Biochemist: The target is a bacterial YdhG-like domain-containing protein: MSGKTTKKTAARKTTANEKTATVAKKPAARRVAKKAAKPSKAAARSSDPMSASERIDQKIASLGDWRGERLAEIRKLIHEVDPEVVEDWKWMGTPVWSHDGMYVLANPFKGKVKMTFFHGAQLPDPKKLFNADLKGGKWRAIDLREGDKLDTTALKALLRAAVDYNTTHSVPKSKGSRA

The starting design is a 71-residue minibinder: EEWRKMSPDQLLFDIKIGAKEAFEGWKNSGISAKTLMKAYRNELIKDFDGNSKLINLALSLLRKKIDKYLQ

Backbone model:
């Protein structure tokens, strides 16, 4: 029984101390700041009238730096390659592009813009644009940092390959019961 | 409803990427993990038409990423 004073309460206190972010002097300002990056209504956006394209417009405009310019450039290249692309807004604020299924997403983070190709491991990449998530069996990514030169010709080829992959590997249109 | 058209591999892939993207967007956002998990659950309920197995899988993957990050 010796353990009751030394471990059980301490272990739960340790778990509670993770929750004591308030003890770490969580000023009210931090709670207010949470609204800037993830609009509080973004979590409920499944019922919002705003279109995915409008949300992507807002995200690009809100960045105010090189990441917004790069995201806009990526979006333009996607539409140039794939005029029938469908834009979507998923996973708490991620732009996603689809043609017979999702094929690429792009998101700004601190210090980078990351493109993720859903089937990247299956795509030809002769110019070695993929530079992240290289070990997985499914997706690949391109991390773009400020000042990185974008080989737009190679990127368009990669985007076209991604669309073509989906078109040739999509679930049959004559739907049976699936999942 | 789109999930019903996906093969099992595509569905798992979508769920894994979704958890990754939600986690990355949350990092350094100032939003509590509890608030994120609640918001993500609400989105998943809509996306998966209340299918609790898919919803719980996606939430568990997000929770795992959060827990690893907070260690």
């Amino acid at each position: 029984m010796s353990g009751k004073t030394t471990k059980k309460t301490a272990a739960r206190k340790t778990t509670a101390n993770e929750k004591t972010a308030t003890v770490a002097k969580k000023p009210a300002a931090r709670r207010v700041a949470k609204k800037a990056a993830k609009p509080s209504k973004a979590a409920a956006r499944s019922s919002d009238p705003m279109s995915a394209s409008e949300r992507i417009d807002q995200k690009i405009a809100s960045l105010g730096d090189w990441r917004g310019e790069r995201l806009a450039e990526i979006r333009k290249l996607i539409h140039e390659v794939d005029p029938e692309v469908v834009e979507d807004w998923k996973w708490m604020g991620t732009p996603v592009w689809s043609h017979d299924g999702m094929y690429v997403l792009a998101n700004p983070f601190k210090g980078k813009v990351k493109m993720t190709f859903f089937h990247g491991a299956q795509l030809p990449d002769p110019k070695k644009l993929f530079n992240a998530d290289l070990k997985g069996g499914k997706w690949r990514a391109i991390d773009l940092r400020e000042g990185d030169k974008l080989d737009t010709t190679a990127l368009k080829a990669l985007l076209r390959a991604a669309v073509d992959y989906n078109t040739t590997h999509s679930v049959p249109k004559s739907k049976g019961s699936r999942a | 409803e789109e999930w019903r058209k996906m093969s099992p591999d595509q569905l798992l892939f979508d769920i894994k990427i979704g958890a990754k993207e939600a986690f990355e967007g949350w990092k350094n956002s100032g939003i509590s993990a509890k608030t994120l998990m609640k918001a993500y659950r609400n989105e998943l309920i809509k996306d998966f038409d209340g299918n609790s197995k898919l919803i719980n899988l996606a939430l568990s993957l997000l929770r795992k990423k959060i827990d690893k990050y907070l260690q």

Where do they meet?

Structural biologist: The structures and binding outcomes here are computed, not measured. The site combines target strands with loops carrying W91, M92, F118 and W139. On binder helix 1, F13, K16 and I17 gather around target W139, while E21 hydrogen-bonds to target N107. Helix 2 lies against target W91 and M92.

Biochemist: What does T35S do to the binder?

Structural biologist: T35, on helix 2, has no consistent target contact. Predicted binding is about the same, so the starting sequence remains the working design. Serine makes no lasting contact either. The pose shifts, adding a salt bridge from binder D47 to target K90 but separating binder Y40 from target M92.

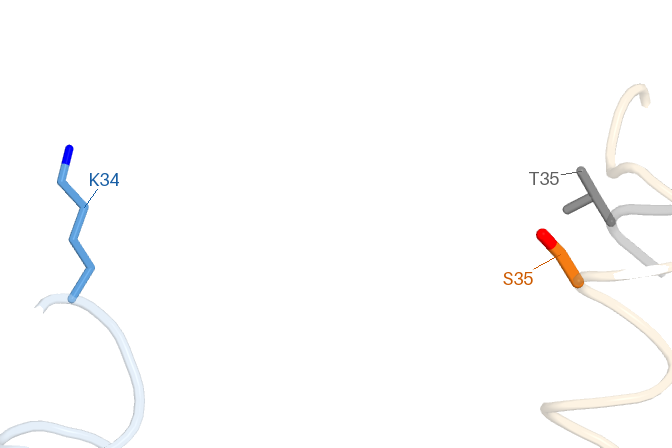
T35S is shown with the old side chain in gray, the new one in orange and target K34 in blue. In every panel, a dashed line is a polar contact in that particular model; the description keeps to bonds found in a majority of the models.

Biochemist: And E43Y?

Structural biologist: E43, on helix 2, hydrogen-bonds to the backbone of target W91. Predicted binding is much stronger with tyrosine, and this becomes the working design. Y43 keeps that bond and also packs against target K90, W91 and M92, while binder E21 gains a hydrogen bond to target T94 in the adjusted pose. The ring probably helps by burying nonpolar surface while still offering a polar tip.

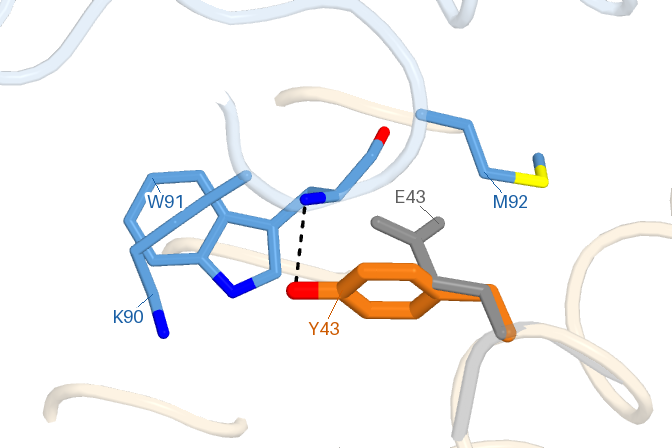
E43Y is shown beside target K90, W91 and M92, with the old binder overlaid on the new pose.

Biochemist: What about Y40L, a turn away?

Structural biologist: Y40 rests against target W91 and M92. The mutation is predicted to weaken binding greatly, so tyrosine stays. Leucine reaches only M92, and although the repositioned binder picks up contacts elsewhere, its E21 loses packing with target W91 and the hydrogen bond to T94. Leucine may be too short to span both loop residues.

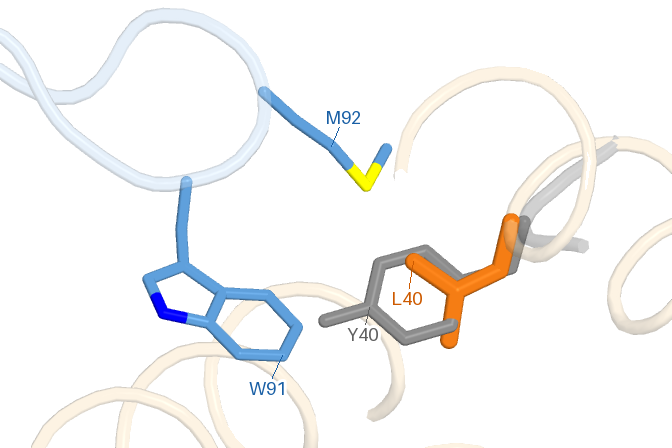
Y40L appears with target W91 and M92, the old binder superimposed on the new pose.

Biochemist: How does W26Q fare?

Structural biologist: W26, on helix 1, has no regular partner on the target. Predicted binding hardly changes, and W26 is retained. Glutamine grazes target M92, while a shift in pose takes binder Y40 off target W91.

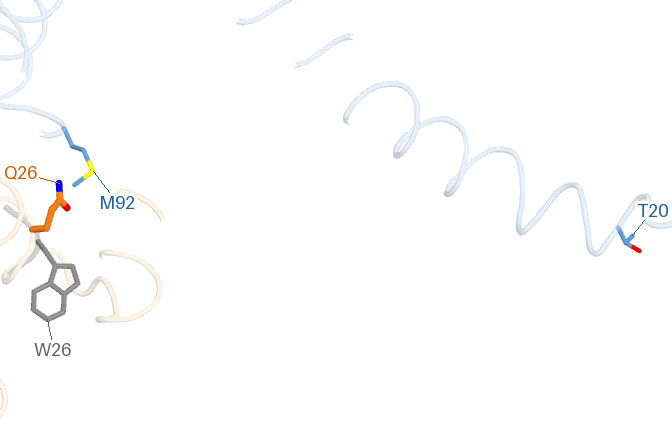
W26Q is shown with target T20 and M92.

Biochemist: What happens with F13T/L36I?

Structural biologist: F13, on helix 1, lies against target K138 and W139, and L36, on helix 2, brushes M92. Predicted binding is weaker, so neither mutation is kept. Both new side chains make only glancing contact. The binder moves, its D14 engaging target W91 as its E21 loses contact with W91 and T94. That lost packing may matter, but this design cannot separate the two mutations.

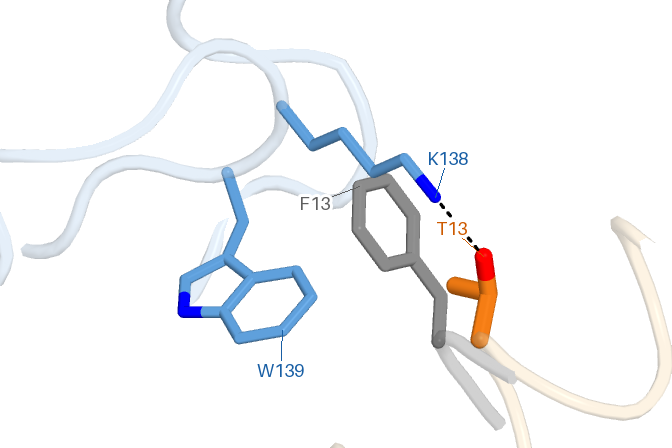
F13T is shown beside target K138 and W139.

Biochemist: And D14Y?

Structural biologist: In the working design, D14 on helix 1 forms a salt bridge with target K90. Tyrosine is predicted to strengthen binding and is carried forward alongside Y43. In a shifted pose, it hydrogen-bonds to K90 and packs against target K90, W91 and M102. The broader contact probably outweighs the lost charge pair.

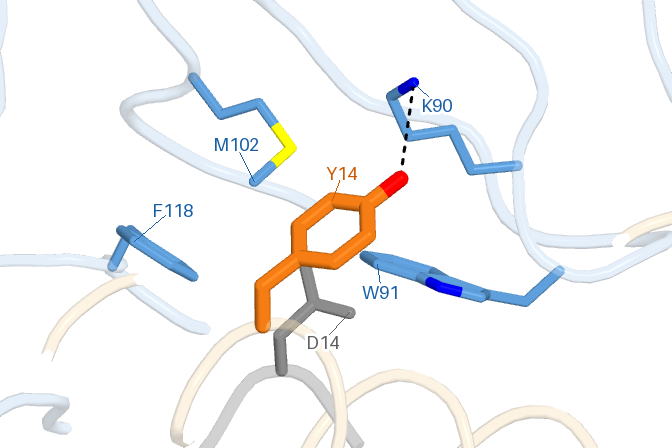
D14Y appears among target K90, W91, M102 and F118.

Biochemist: What does Q10E do?

Structural biologist: Q10, on helix 1, just reaches target P172. Predicted binding stays much the same, so the working design keeps glutamine. Glutamate only skims target H119, suggesting that neither side chain contributes much.

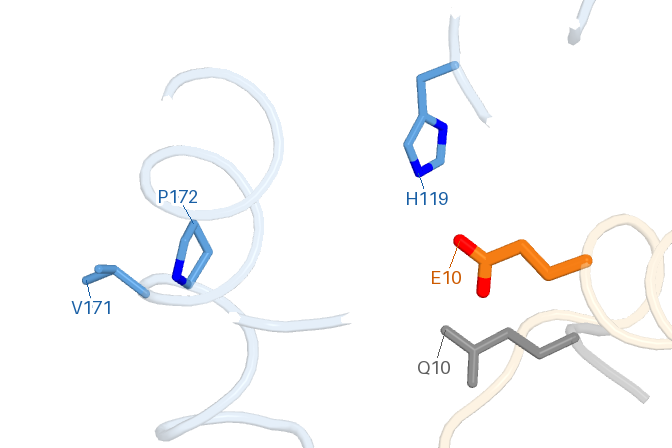
Q10E is shown with target H119, V171 and P172.

Biochemist: How about A39R/Y43F, both on helix 2?

Structural biologist: A39 lightly touches target M92, while Y43 packs against K90, W91 and M92 and bonds to the W91 backbone. The pair weakens predicted binding and is set aside. R39 remains marginal, and F43 preserves the packing but lacks the hydroxyl for the hydrogen bond. Losing that bond is a plausible cause, though arginine could contribute.

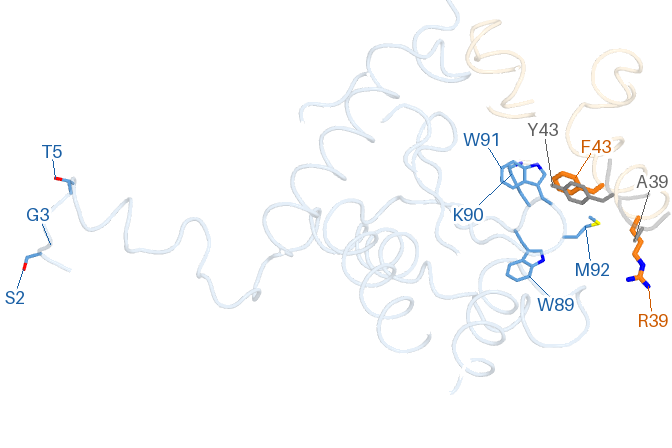
A39R/Y43F is shown with target residues including K90, W91 and M92.

Biochemist: And Y14L/E21G, on helix 1?

Structural biologist: Y14 contacts target K90, W91 and M102. E21 lies against target W91, T94 and L105 and hydrogen-bonds to T94 and N107. Predicted binding is far weaker, and the working design stands. This variant cannot be placed reliably, so its contacts are unknown. Leucine lacks tyrosine's ring and hydroxyl, and glycine removes a side chain and tends to destabilize helices, so either or both could be responsible.

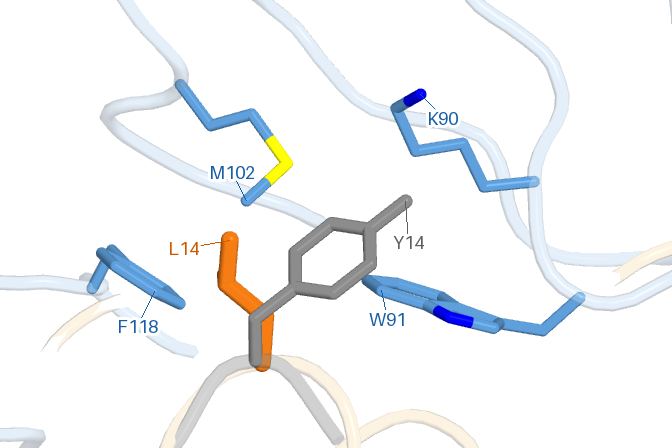
Y14L appears with target K90, W91, M102 and F118, the variant overlaid on the earlier design's pose.

Biochemist: What does Y40L do now that Y14 is present?

Structural biologist: Y40 still sits against target W91 and M92. Once again predicted binding is much weaker, and Y40 stays. No dependable pose emerges this time, but the same result in both backgrounds suggests that the aromatic ring's reach matters.

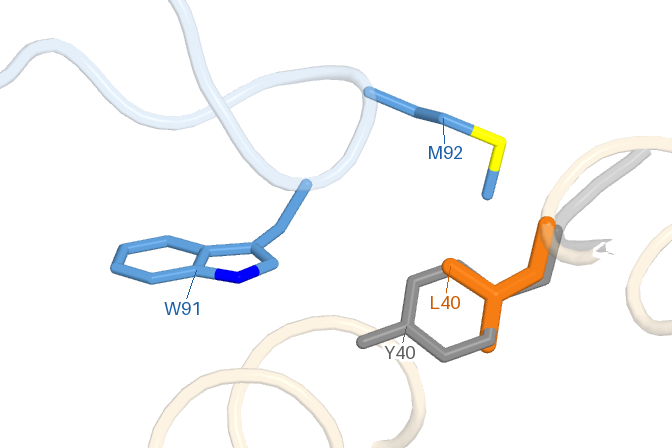
Y40L is shown by target W91 and M92, with the variant placed on the earlier design's pose.

Biochemist: What about E1S/F13T?

Structural biologist: E1, in the binder's opening loop, makes no persistent target contact, and F13 packs against target K138 and W139. Together the mutations are predicted to strengthen binding greatly, and both join the working design. S1 has no steady partner, while T13 rests on W139. As the pose shifts, binder D9 gains a salt bridge to K138, and binder Y14 loses its hydrogen bond to target K90.

A smaller residue at 13 may let D9 meet K138. However, F13T also appears in the less favorable design with L36I, before Y14 is present, so any benefit may depend on context, and neither mutation can take sole credit.

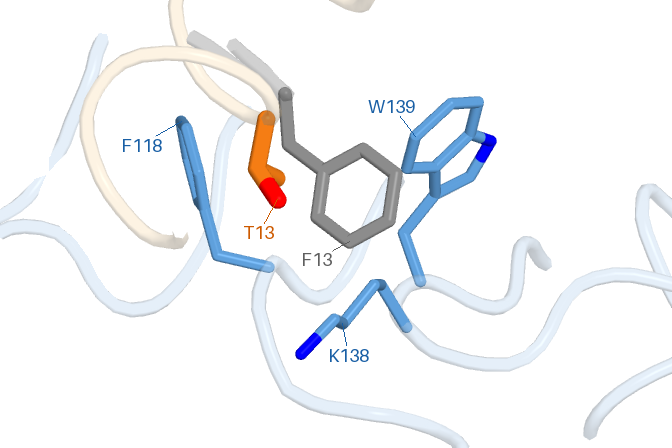
F13T is shown with target F118, K138 and W139.

Biochemist: How does K16E/G25N compare?

Structural biologist: On helix 1, K16 leans on target W139, and G25 has faint contact with target K4 and F109. Predicted binding is essentially unchanged, so neither is adopted. E16 still meets W139. In the altered pose, N25 packs against target G93 and hydrogen-bonds to T94, N107 and the W91 backbone, and binder Y14 regains its bond to target K90. The extra bonds may merely repay the cost of shedding water, or the mutations may offset each other.

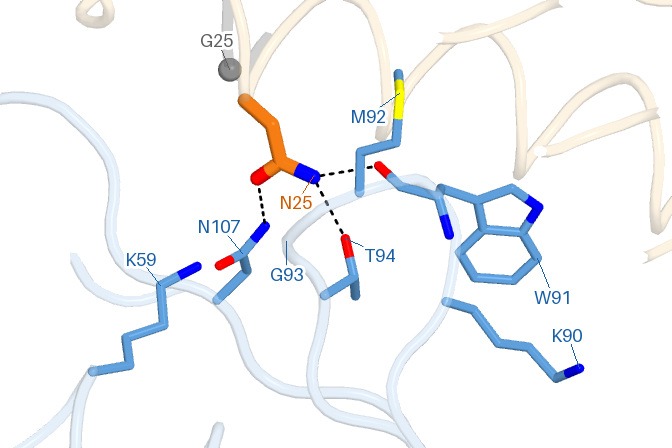
G25N appears with target residues including W91, G93, T94 and N107.

Biochemist: And N28D?

Structural biologist: N28 sits in a binder loop without a stable target contact. There is little difference in predicted binding, and asparagine stays. Aspartate meets target K110 as the binder shifts, but that contact apparently adds little.

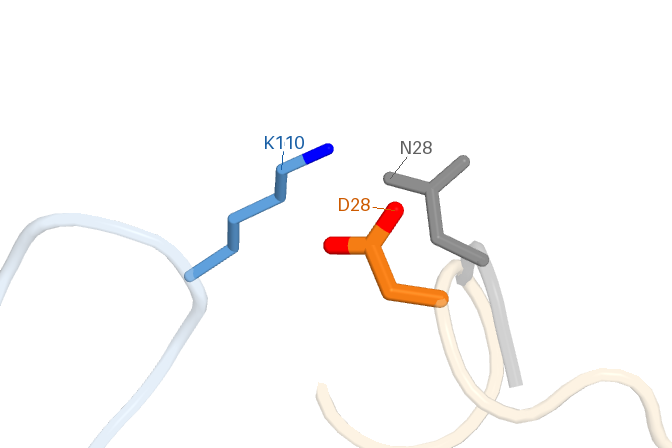
N28D is shown beside target K110, with the old binder superimposed on the new pose.

Biochemist: What happens with T13Y?

Structural biologist: T13 packs against target W139. Tyrosine makes predicted binding weaker, so threonine remains. Y13 touches both K138 and W139 on the target, as phenylalanine does, and the shifted pose restores the bond from binder Y14 to target K90. Those contacts do not explain the decline, though the result suggests that a smaller residue suits this background.

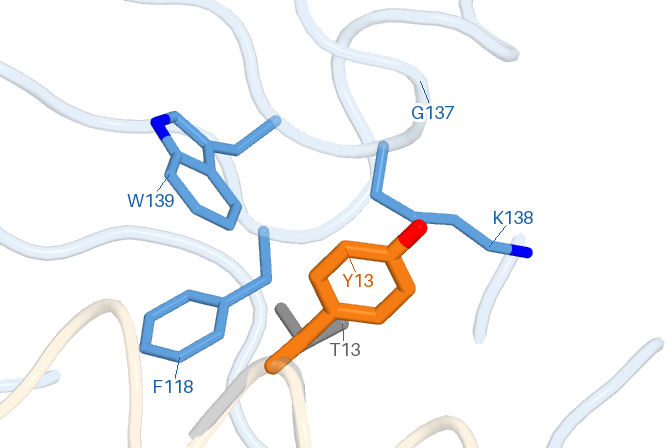
T13Y appears with target F118, G137, K138 and W139.

Biochemist: And S29I?

Structural biologist: S29, in a binder loop, has no sustained contact with the target. Predicted binding is about level, and the mutation is left out. The pose moves, but isoleucine finds no steady partner either.

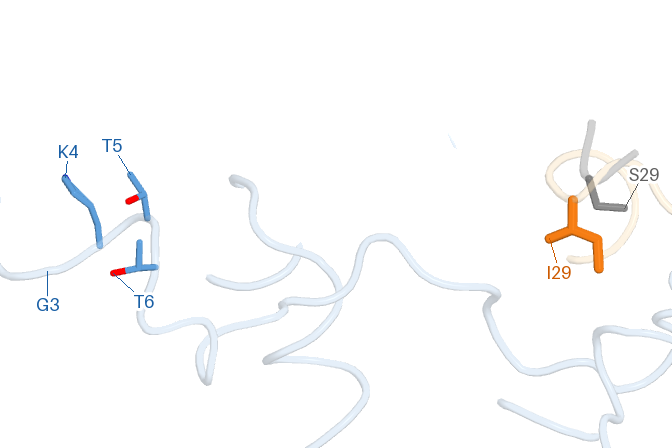
S29I is shown with target G3, K4, T5 and T6.

Biochemist: Which design ranks highest overall?

Structural biologist: The one carrying E1S/F13T/D14Y/E43Y, with a confidently modelled interface and far stronger predicted binding than the start: SEWRKMSPDQLLTYIKIGAKEAFEGWKNSGISAKTLMKAYRNYLIKDFDGNSKLINLALSLLRKKIDKYLQ

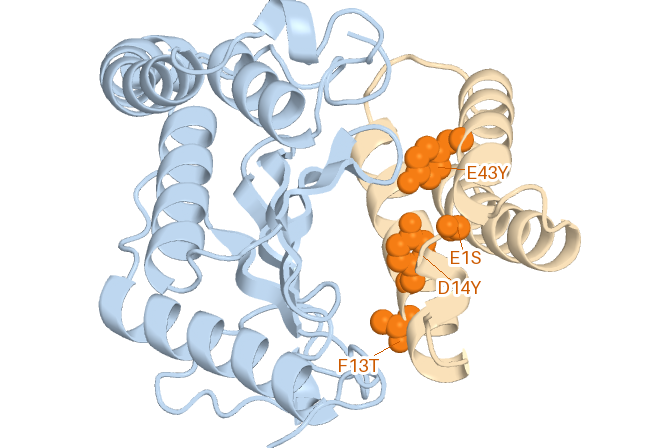
The final complex shows the target in pale blue and the binder in pale orange, with side chains that differ from the start as orange spheres.

Biochemist: What does this target want from a binder?

Structural biologist: The predictions favor tyrosines at binder positions 14, 40 and 43, surrounding the target's K90, W91 and M92, with Y43 also bonding to the backbone. On helix 1, hydrophobic I17 meets target W91, F118 and W139, and E21 supplies hydrogen bonds to T94 and N107, though neither is varied alone. In this background, they prefer a small threonine at 13 against target W139, with binder D9 paired to target K138.

They disfavor leucine at 40, tyrosine at 13, and the pairs Y14L/E21G, A39R/Y43F and F13T/L36I. The mutations at binder positions 10, 26, 28, 29 and 35 make little difference, and K16E/G25N shows that extra hydrogen bonds need not strengthen predicted binding.